# Side-chain swaps in a nanobody against a DUF4325 domain-containing protein

A loop phenylalanine, flanked by serines and lying near an aspartate, marked the site on the target, a bacterial DUF4325 domain-containing protein. All structures and binding effects described here were computed, not measured.

Target sequence: MTTINDAMNEIKIGDVLHSSFAVSTEQGEMIFKLISNYFTQDNQVAVDFTNVDLIVSTFLNAAIGQLYGEYTTDYIQKHLTIENMSNEDLQVLKLVTDRAKEYFKDKRGFDNVFKKNFPNAEE

Starting nanobody: QVQLVESGGGLAQAGGSLRLSCAASGRTSGLKVMAWFRQPPGKEREFVAAGRVDSGETYYADSVKGRFTISRDNAKNTVYLQMNSLKPEDTAVYYCAAVELTGRRSFDRITYWGQGTQVTVSS

Computed backbone of the complex, before any changes:
Amino acid sequence: MTTINDAMNEIKIGDVLHSSFAVSTEQGEMIFKLISNYFTQDNQVAVDFTNVDLIVSTFLNAAIGQLYGEYTTDYIQKHLTIENMSNEDLQVLKLVTDRAKEYFKDKRGFDNVFKKNFPNAEE
Amino acid sequence: QVQLVESGGGLAQAGGSLRLSCAASGRTSGLKVMAWFRQPPGKEREFVAAGRVDSGETYYADSVKGRFTISRDNAKNTVYLQMNSLKPEDTAVYYCAAVELTGRRSFDRITYWGQGTQVTVSS
């Protein structure tokens, strides 16, 4: 059983931005919109950081962090792949995504209230 | 190893000018990007300007476009930030950063930071 067209959808950051610098909210919003278009079609997408020489948290928050306001962590993990990011930049990305999850947890306030009300449940 | 030393900070009046310097020493042949960041009082470090060593590509934060100019003297391994039309909101510790390629893969990078130089702009 073959799947329907499964060519990998890809966003090459440097090509989209026409720059080796990923440093602004405006740049991040461009990437966020492209990722969101794939997600509204229930498609997977890879974001490729090849030839991006400077990446800062401002960019990553706009491009990736915002996704956590509209999609669950599980959905993002299944549909978004990050490629060719340095270990240094991956640490920045982790900080950005952890911060985004905390910021948007009010949308999931039920989960937090449940844990507080039943702190020893289900050991 | 690369060491970065900033100089040229100080006190300026609004509308005035300052020129920051960042001297790179050590093993500088692998440096690909030289950049300036700043940390305003009580705020996180933010991007100011960057330049690629090989192509001369530059990029500026919107808040400084048209007022600040990054430039480089390759013979001295020194990058400059010319700051004109200074505003009180430009008050910050300014940091030089350099990105080095450390391997054959496009995402094997190390970022070096200087110690920072204080810029204070009085109204």
């Amino acid at each position: 059983m073959t799947t329907i067209n499964d060519a990998m959808n890809e966003i090459k950051i440097g090509d989209v931005l026409h720059s080796s610098f990923a440093v602004s909210t405006e740049q991040g919003e461009m990437i966020f919109k492209l990722i969101s278009n794939y997600f509204t079609q229930d498609n997977q997408v890879a974001v490729d950081f090849t030839n991006v020489d400077l990446i800062v948290s401002t960019f990553l928050n706009a491009a990736i962090g915002q996704l956590y306001g509209e999609y669950t962590t599980d959905y993002i993990q299944k549909h978004l792949t990050i490629e060719n990011m340095s270990n240094e930049d991956l640490q920045v990305l982790k900080l950005v995504t952890d911060r985004a999850k905390e910021y948007f947890k009010d949308k999931r306030g039920f989960d937090n209230v449940f844990k507080k009300n039943f702190p020893n449940a289900e050991e | 190893q690369v060491q970065l030393v900033e100089s040229g900070g100080g006190l300026a009046q609004a509308g005035g000018s300052l020129r920051l310097s960042c001297a790179a020493s050590g093993r500088t042949s692998g440096l690909k990007v030289m950049a300036w960041f700043r940390q305003p009082p009580g705020k996180e470090r933010e991007f100011v300007a960057a330049g690629r060593v090989d192509s001369g590509e530059t990029y500026y934060a919107d808040s400084v476009k048209g007022r600040f100019t990054i430039s480089r003297d390759n013979a001295k391994n020194t990058v400059y930030l010319q700051m004109n039309s200074l505003k009180p909101e430009d008050t910050a510790v300014y940091y030089c950063a350099a990105v080095e390629l450390t391997g054959r893969r496009s995402f094997d990078r190390i970022t070096y930071w200087g110690q920072g130089t204080q810029v204070t702009v009085s109204s």

Numbering is sequential along each chain. Initially, binder Val33, Ala50, Arg52, Glu57 and Tyr59 surrounded target Phe21, while framework Phe37 and Phe47 covered target Val23, Leu54 and Val56. Each variant was made from the template, the best nanobody up to that point.

## Methionine in place of Gly51

The variant with methionine in place of Gly51 showed reduced predicted binding. Either CDR2 residue only grazed target Phe21, so the added bulk gained no packing, and binder Glu57 lost its hydrogen bond to target Ser19.

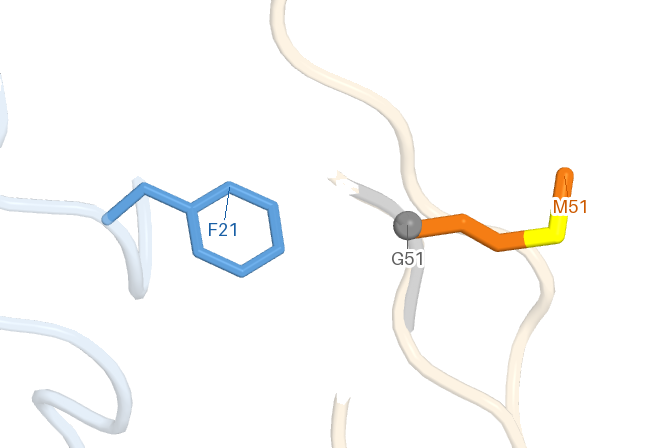
Methionine (orange) in place of Gly51 (gray), beside target Phe21 (blue). Throughout, dashed lines are the polar contacts of just the one model drawn; the text follows the consensus of the predictions, so the two can differ.

## Leucine, lysine and tryptophan in place of Val33, Arg52 and Arg109

Together, these swaps sharply decreased predicted affinity. Binder Val33 had packed against target Phe21, Arg52 had formed a salt bridge with target Asp53, and Arg109 had hydrogen-bonded to the backbone of target Val52. The variant could not be placed reliably, and no single swap could be blamed.

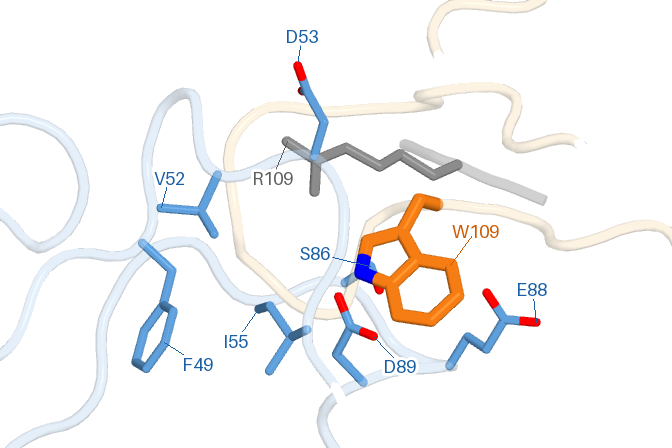
Tryptophan in place of Arg109, overlaid on the template's pose near target Val52, Asp53 and Asp89.

## Lysines in place of Ala50 and Tyr59, tyrosine in place of Thr111

With these swaps, the binder's modelled hold was far weaker, and no dependable pose emerged. In CDR2, Ala50 and Tyr59 had lain against target Phe21, while CDR3 Thr111 had hydrogen-bonded to target Glu88. Burying charges beside a hydrophobic patch may have been costly, although their effect was not isolated.

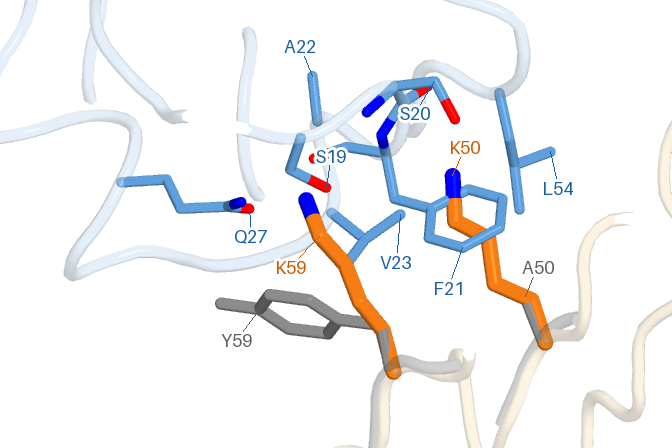
Lysines in place of Ala50 and Tyr59, overlaid on the template's pose near target Phe21, Val23 and Gln27.

## Lysine in place of Ile110

Lysine at this CDR3 position was predicted to favor binding and was carried forward. Both side chains merely brushed target Glu88, so direct contacts did not explain the gain. Longer-range attraction to that carboxylate may have contributed.

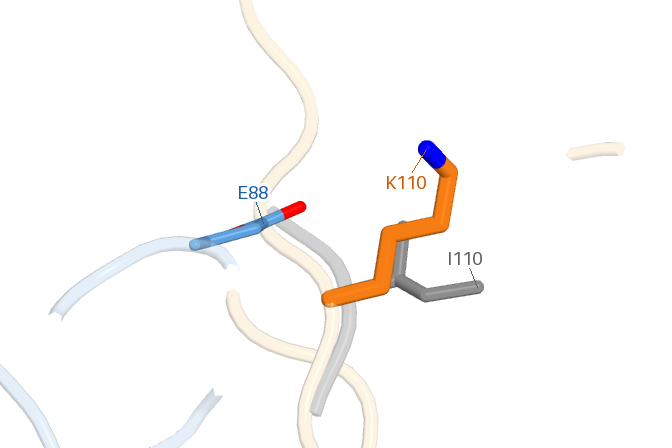
Lysine in place of Ile110, near target Glu88.

## Arginine in place of Lys32

The Arg32 variant showed improved computed binding and became the template. The CDR1 lysine had made no lasting contact, whereas arginine packed against target Asp53 and formed a salt bridge. Since the charge was unchanged, its longer reach and broad guanidinium group probably mattered. Binder Val33 also gained contact with that aspartate, while binder Arg52 left target Phe21.

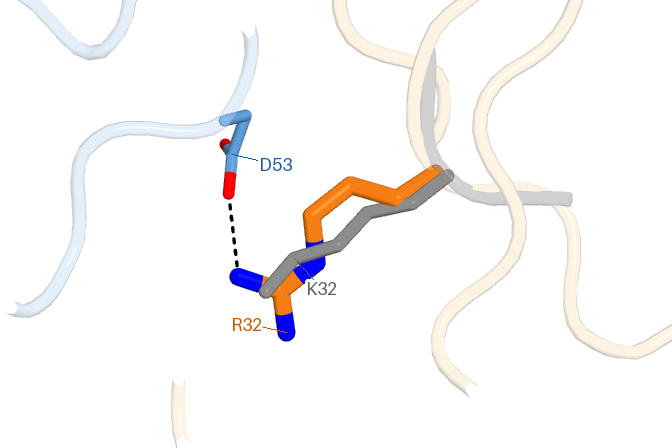
Arginine in place of Lys32, beside target Asp53.

## Lysine in place of Arg52

This CDR2 swap did not appreciably alter predicted affinity, and the template stayed. Lysine preserved the hydrogen bond to target Ser20 and the salt bridge to target Asp53, adding packing against Ser20 and Phe21. Either cation apparently served.

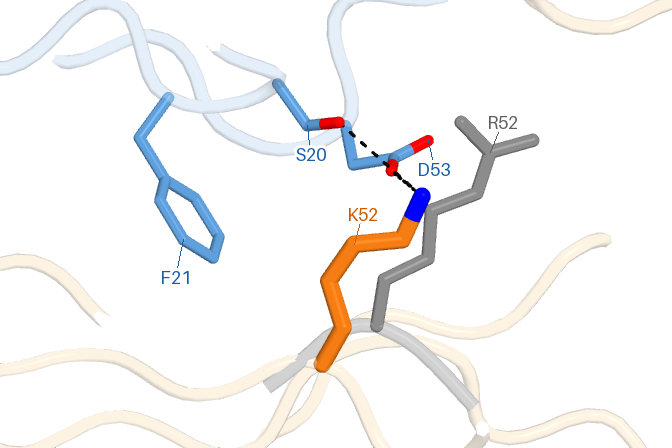
Lysine in place of Arg52, with target Ser20, Phe21 and Asp53.

## Threonine in place of Arg109

In the Thr109 variant, the binder's predicted hold was much weaker. The CDR3 arginine had engaged the target through a backbone hydrogen bond at Val52, packing at Asp53 and a salt bridge at Asp89. Short, neutral threonine only skimmed target Ser86 and Glu88, and binder Arg32 also lost its packing against target Asp53.

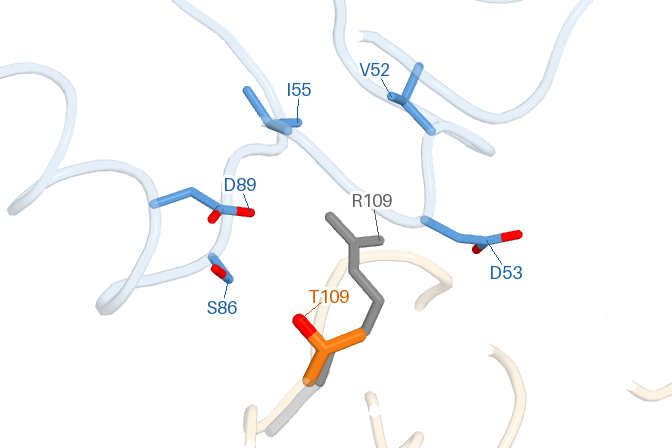
Threonine in place of Arg109, near target Val52, Asp53 and Asp89.

## Lysine, tyrosine and threonine in place of Arg52, Phe107 and Arg109

This combination strongly disfavored binding in the model. Lys52 kept the arginine's polar contacts, and Tyr107 rested on target Asn84 and Met85 as phenylalanine had. Thr109 again gave up the contacts with target Val52, Asp53 and Asp89, the likeliest cause given its effect alone.

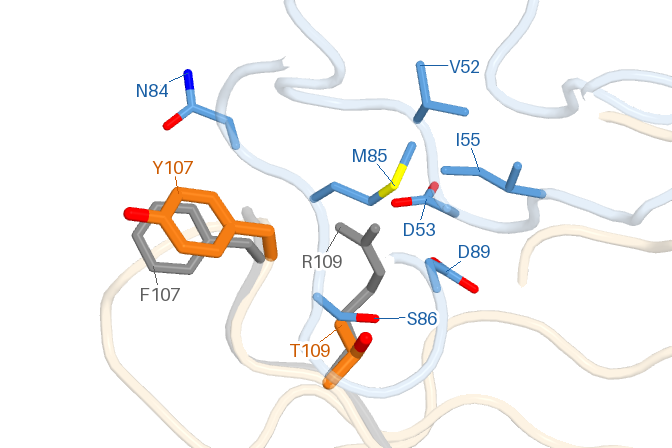
Tyrosine and threonine in place of Phe107 and Arg109, near target Asp53, Asn84, Met85 and Asp89.

## Valine, alanine and glutamate in place of Ala50, Tyr59 and Ser106

This variant showed essentially unchanged predicted binding and was not retained. Val50 reached target Leu54 as well as Phe21, and binder Arg52 regained that ring. Ala59 kept target Phe21 but lost tyrosine's packing against Val23 and Gln27 and its hydrogen bond to Ser24. Position 106 went from marginal contact to nothing persistent. Gains and losses may have cancelled.

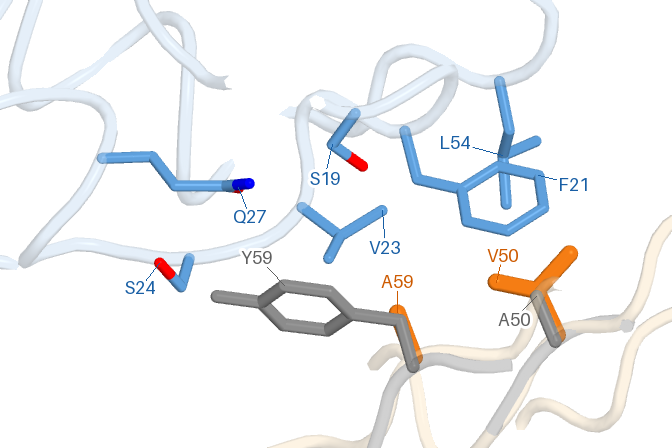
Valine and alanine in place of Ala50 and Tyr59, with target Phe21, Val23, Gln27 and Leu54.

## Aspartate, asparagine and threonine in place of Glu57, Phe107 and Lys110

These swaps greatly decreased computed affinity. One methylene shorter than glutamate, Asp57 lost the hydrogen bonds to target Ser19 and Ser20 and scarcely reached Phe21. Asn107 still met target Asn84 and Met85, while Thr110 removed a positive charge near target Glu88. The lost bonds and charge could both have contributed.

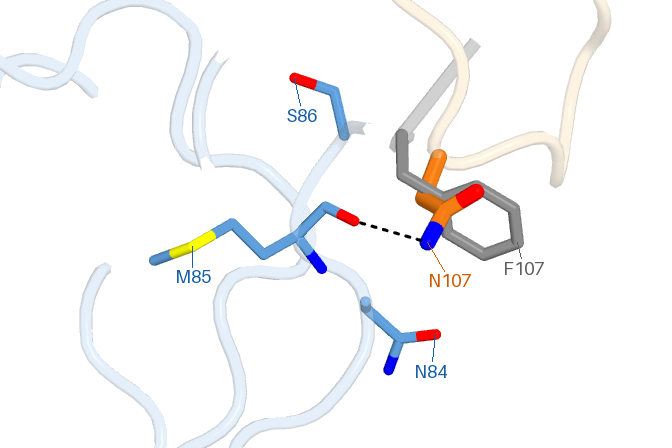
Asparagine in place of Phe107, beside target Asn84, Met85 and Ser86.

## Histidine in place of Val99

In the His99 variant, the expected hold was far weaker, with no trustworthy pose. The CDR3 valine had sat at the fringe of target Asp53 and Leu54, perhaps in a space unsuited to a larger, polar ring.

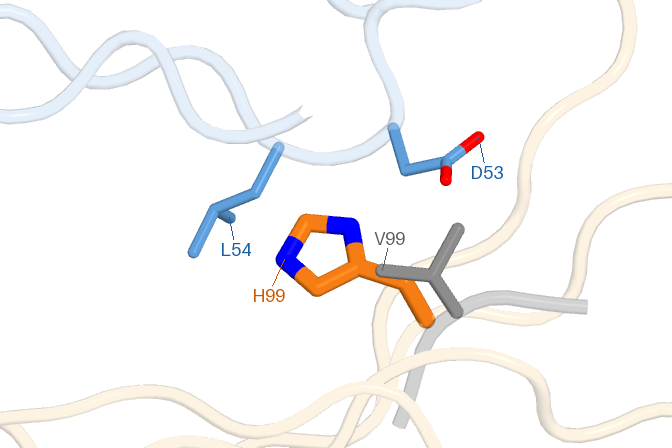
Histidine in place of Val99, near target Asp53 and Leu54.

## Serine, lysine and threonine in place of Val33, Arg52 and Arg109

These swaps together favored predicted binding, and all were carried forward. Val33 had packed against target Phe21 and Asp53, whereas Ser33 left the ring and added a hydrogen bond to the aspartate. Lys52 kept the salt bridge there, but packed against target Ser20 instead of hydrogen-bonding. Binder Glu57 gained packing against that serine, and binder Tyr59 a hydrogen bond to target Gln27.

Thr109 still lacked the arginine's contacts. The new polar network may have compensated, but Ser33 was never tested alone, so the credit belonged to the combination.

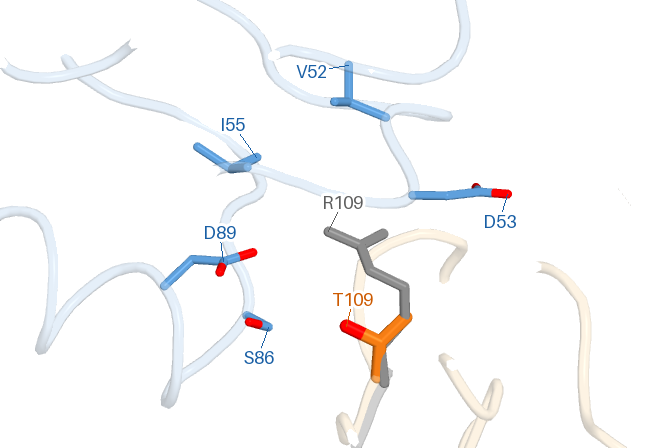
Threonine in place of Arg109, with target Val52, Asp53, Ser86 and Asp89.

## Methionine in place of Ala50

The Met50 variant showed greatly reduced predicted binding and could not be positioned with confidence. Alanine had fitted against target Phe21. Valine had been tolerated alongside other swaps, suggesting room for a little more bulk but not for a long side chain.

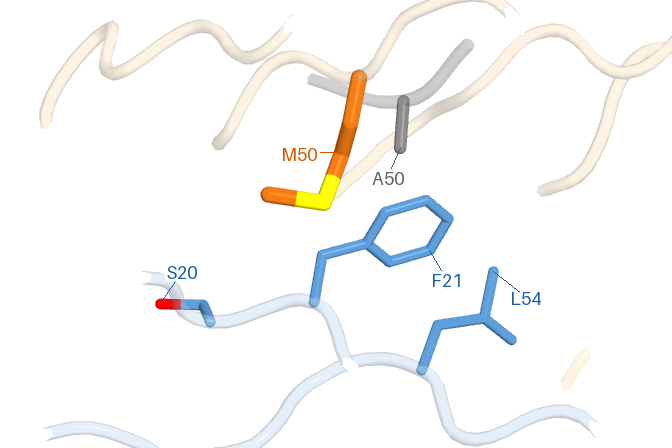
Methionine in place of Ala50, near target Ser20, Phe21 and Leu54.

## Isoleucine in place of Arg32

This CDR1 swap steeply decreased modelled affinity and left the pose uncertain. Isoleucine could not reproduce the salt bridge to target Asp53. The starting nanobody had docked without that bridge, but with Lys32 and Arg109 present, so the template may have come to depend on this charge.

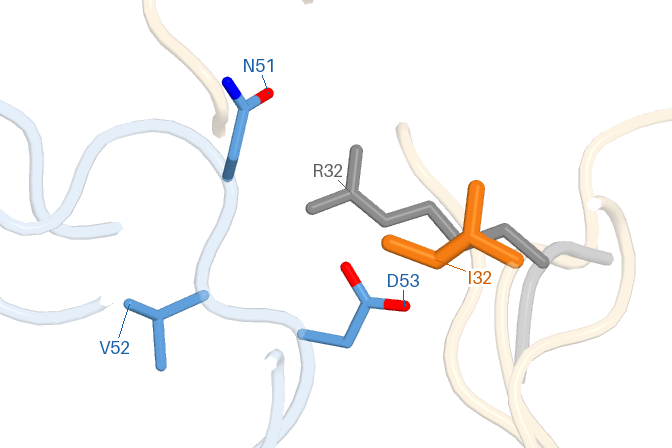
Isoleucine in place of Arg32, overlaid on the template's pose near target Asn51, Val52 and Asp53.

## Histidine, proline and glycine in place of Ser33, Ala35 and Tyr59

In this variant, the predicted hold was much weaker, and the pose shifted. His33 met target Phe21, Leu54 and the Asp53 backbone but lost serine's packing against that aspartate. Gly59 gave up tyrosine's packing and its bond to target Gln27. Pro35 lost a marginal contact with target Leu54 and may have distorted its strand. Binder Phe37 left target Leu54 and Val56, and new contacts from binder Phe47 and Asp62 apparently did not compensate.

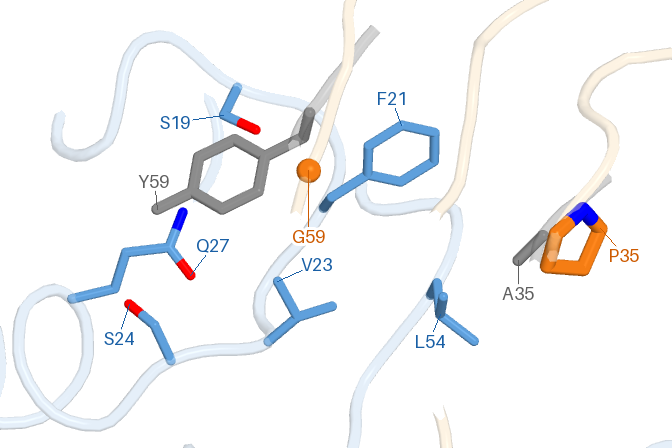
Proline and glycine in place of Ala35 and Tyr59, with target Phe21, Val23, Gln27 and Leu54.

## Valine in place of Arg32

Valine at this position strongly disfavored computed binding, yielding no reliable pose. Like isoleucine, it offered a branched, uncharged side chain where arginine had paired with target Asp53, again suggesting a need for charge and reach.

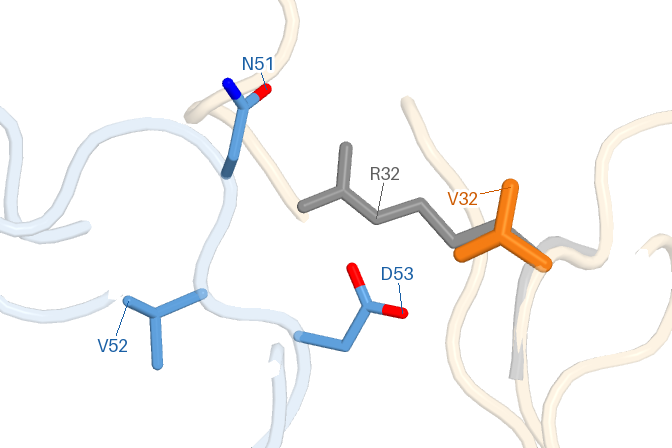
Valine in place of Arg32, overlaid on the template's pose near target Asn51, Val52 and Asp53.

## The final design and the target's preferences

The best design carried Arg32, Ser33, Lys52, Thr109 and Lys110. It was predicted to bind far better than the start, with a confidently modelled interface.

Final sequence: QVQLVESGGGLAQAGGSLRLSCAASGRTSGLRSMAWFRQPPGKEREFVAAGKVDSGETYYADSVKGRFTISRDNAKNTVYLQMNSLKPEDTAVYYCAAVELTGRRSFDTKTYWGQGTQVTVSS

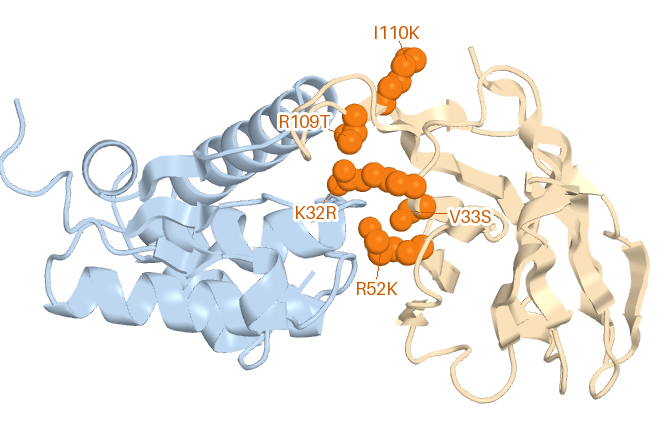
The final complex, with the target pale blue, the binder pale orange and the swapped side chains as orange spheres.

The predictions favored a cationic, hydrogen-bonding cluster around target Asp53: arginine at binder position 32, either cation at 52 and, in combination, serine at 33. Around target Phe21, they favored a small residue at 50, with Glu57 reaching target Ser20 and Tyr59 adding packing, though one combination dispensed with that tyrosine. Binder Phe37 and Phe47 covered the hydrophobic patch around target Leu54, Phe107 lay against target Asn84 and Met85, and Lys110 and Thr111 engaged target Glu88 by salt bridge and hydrogen bonds.

The predictions disfavored branched aliphatic residues at binder position 32, long side chains at 50, methionine at 51 and histidine at 99. Removing Arg109 was costly except alongside Ser33 and Lys52, so a swap's predicted value depended on the swaps that accompanied it.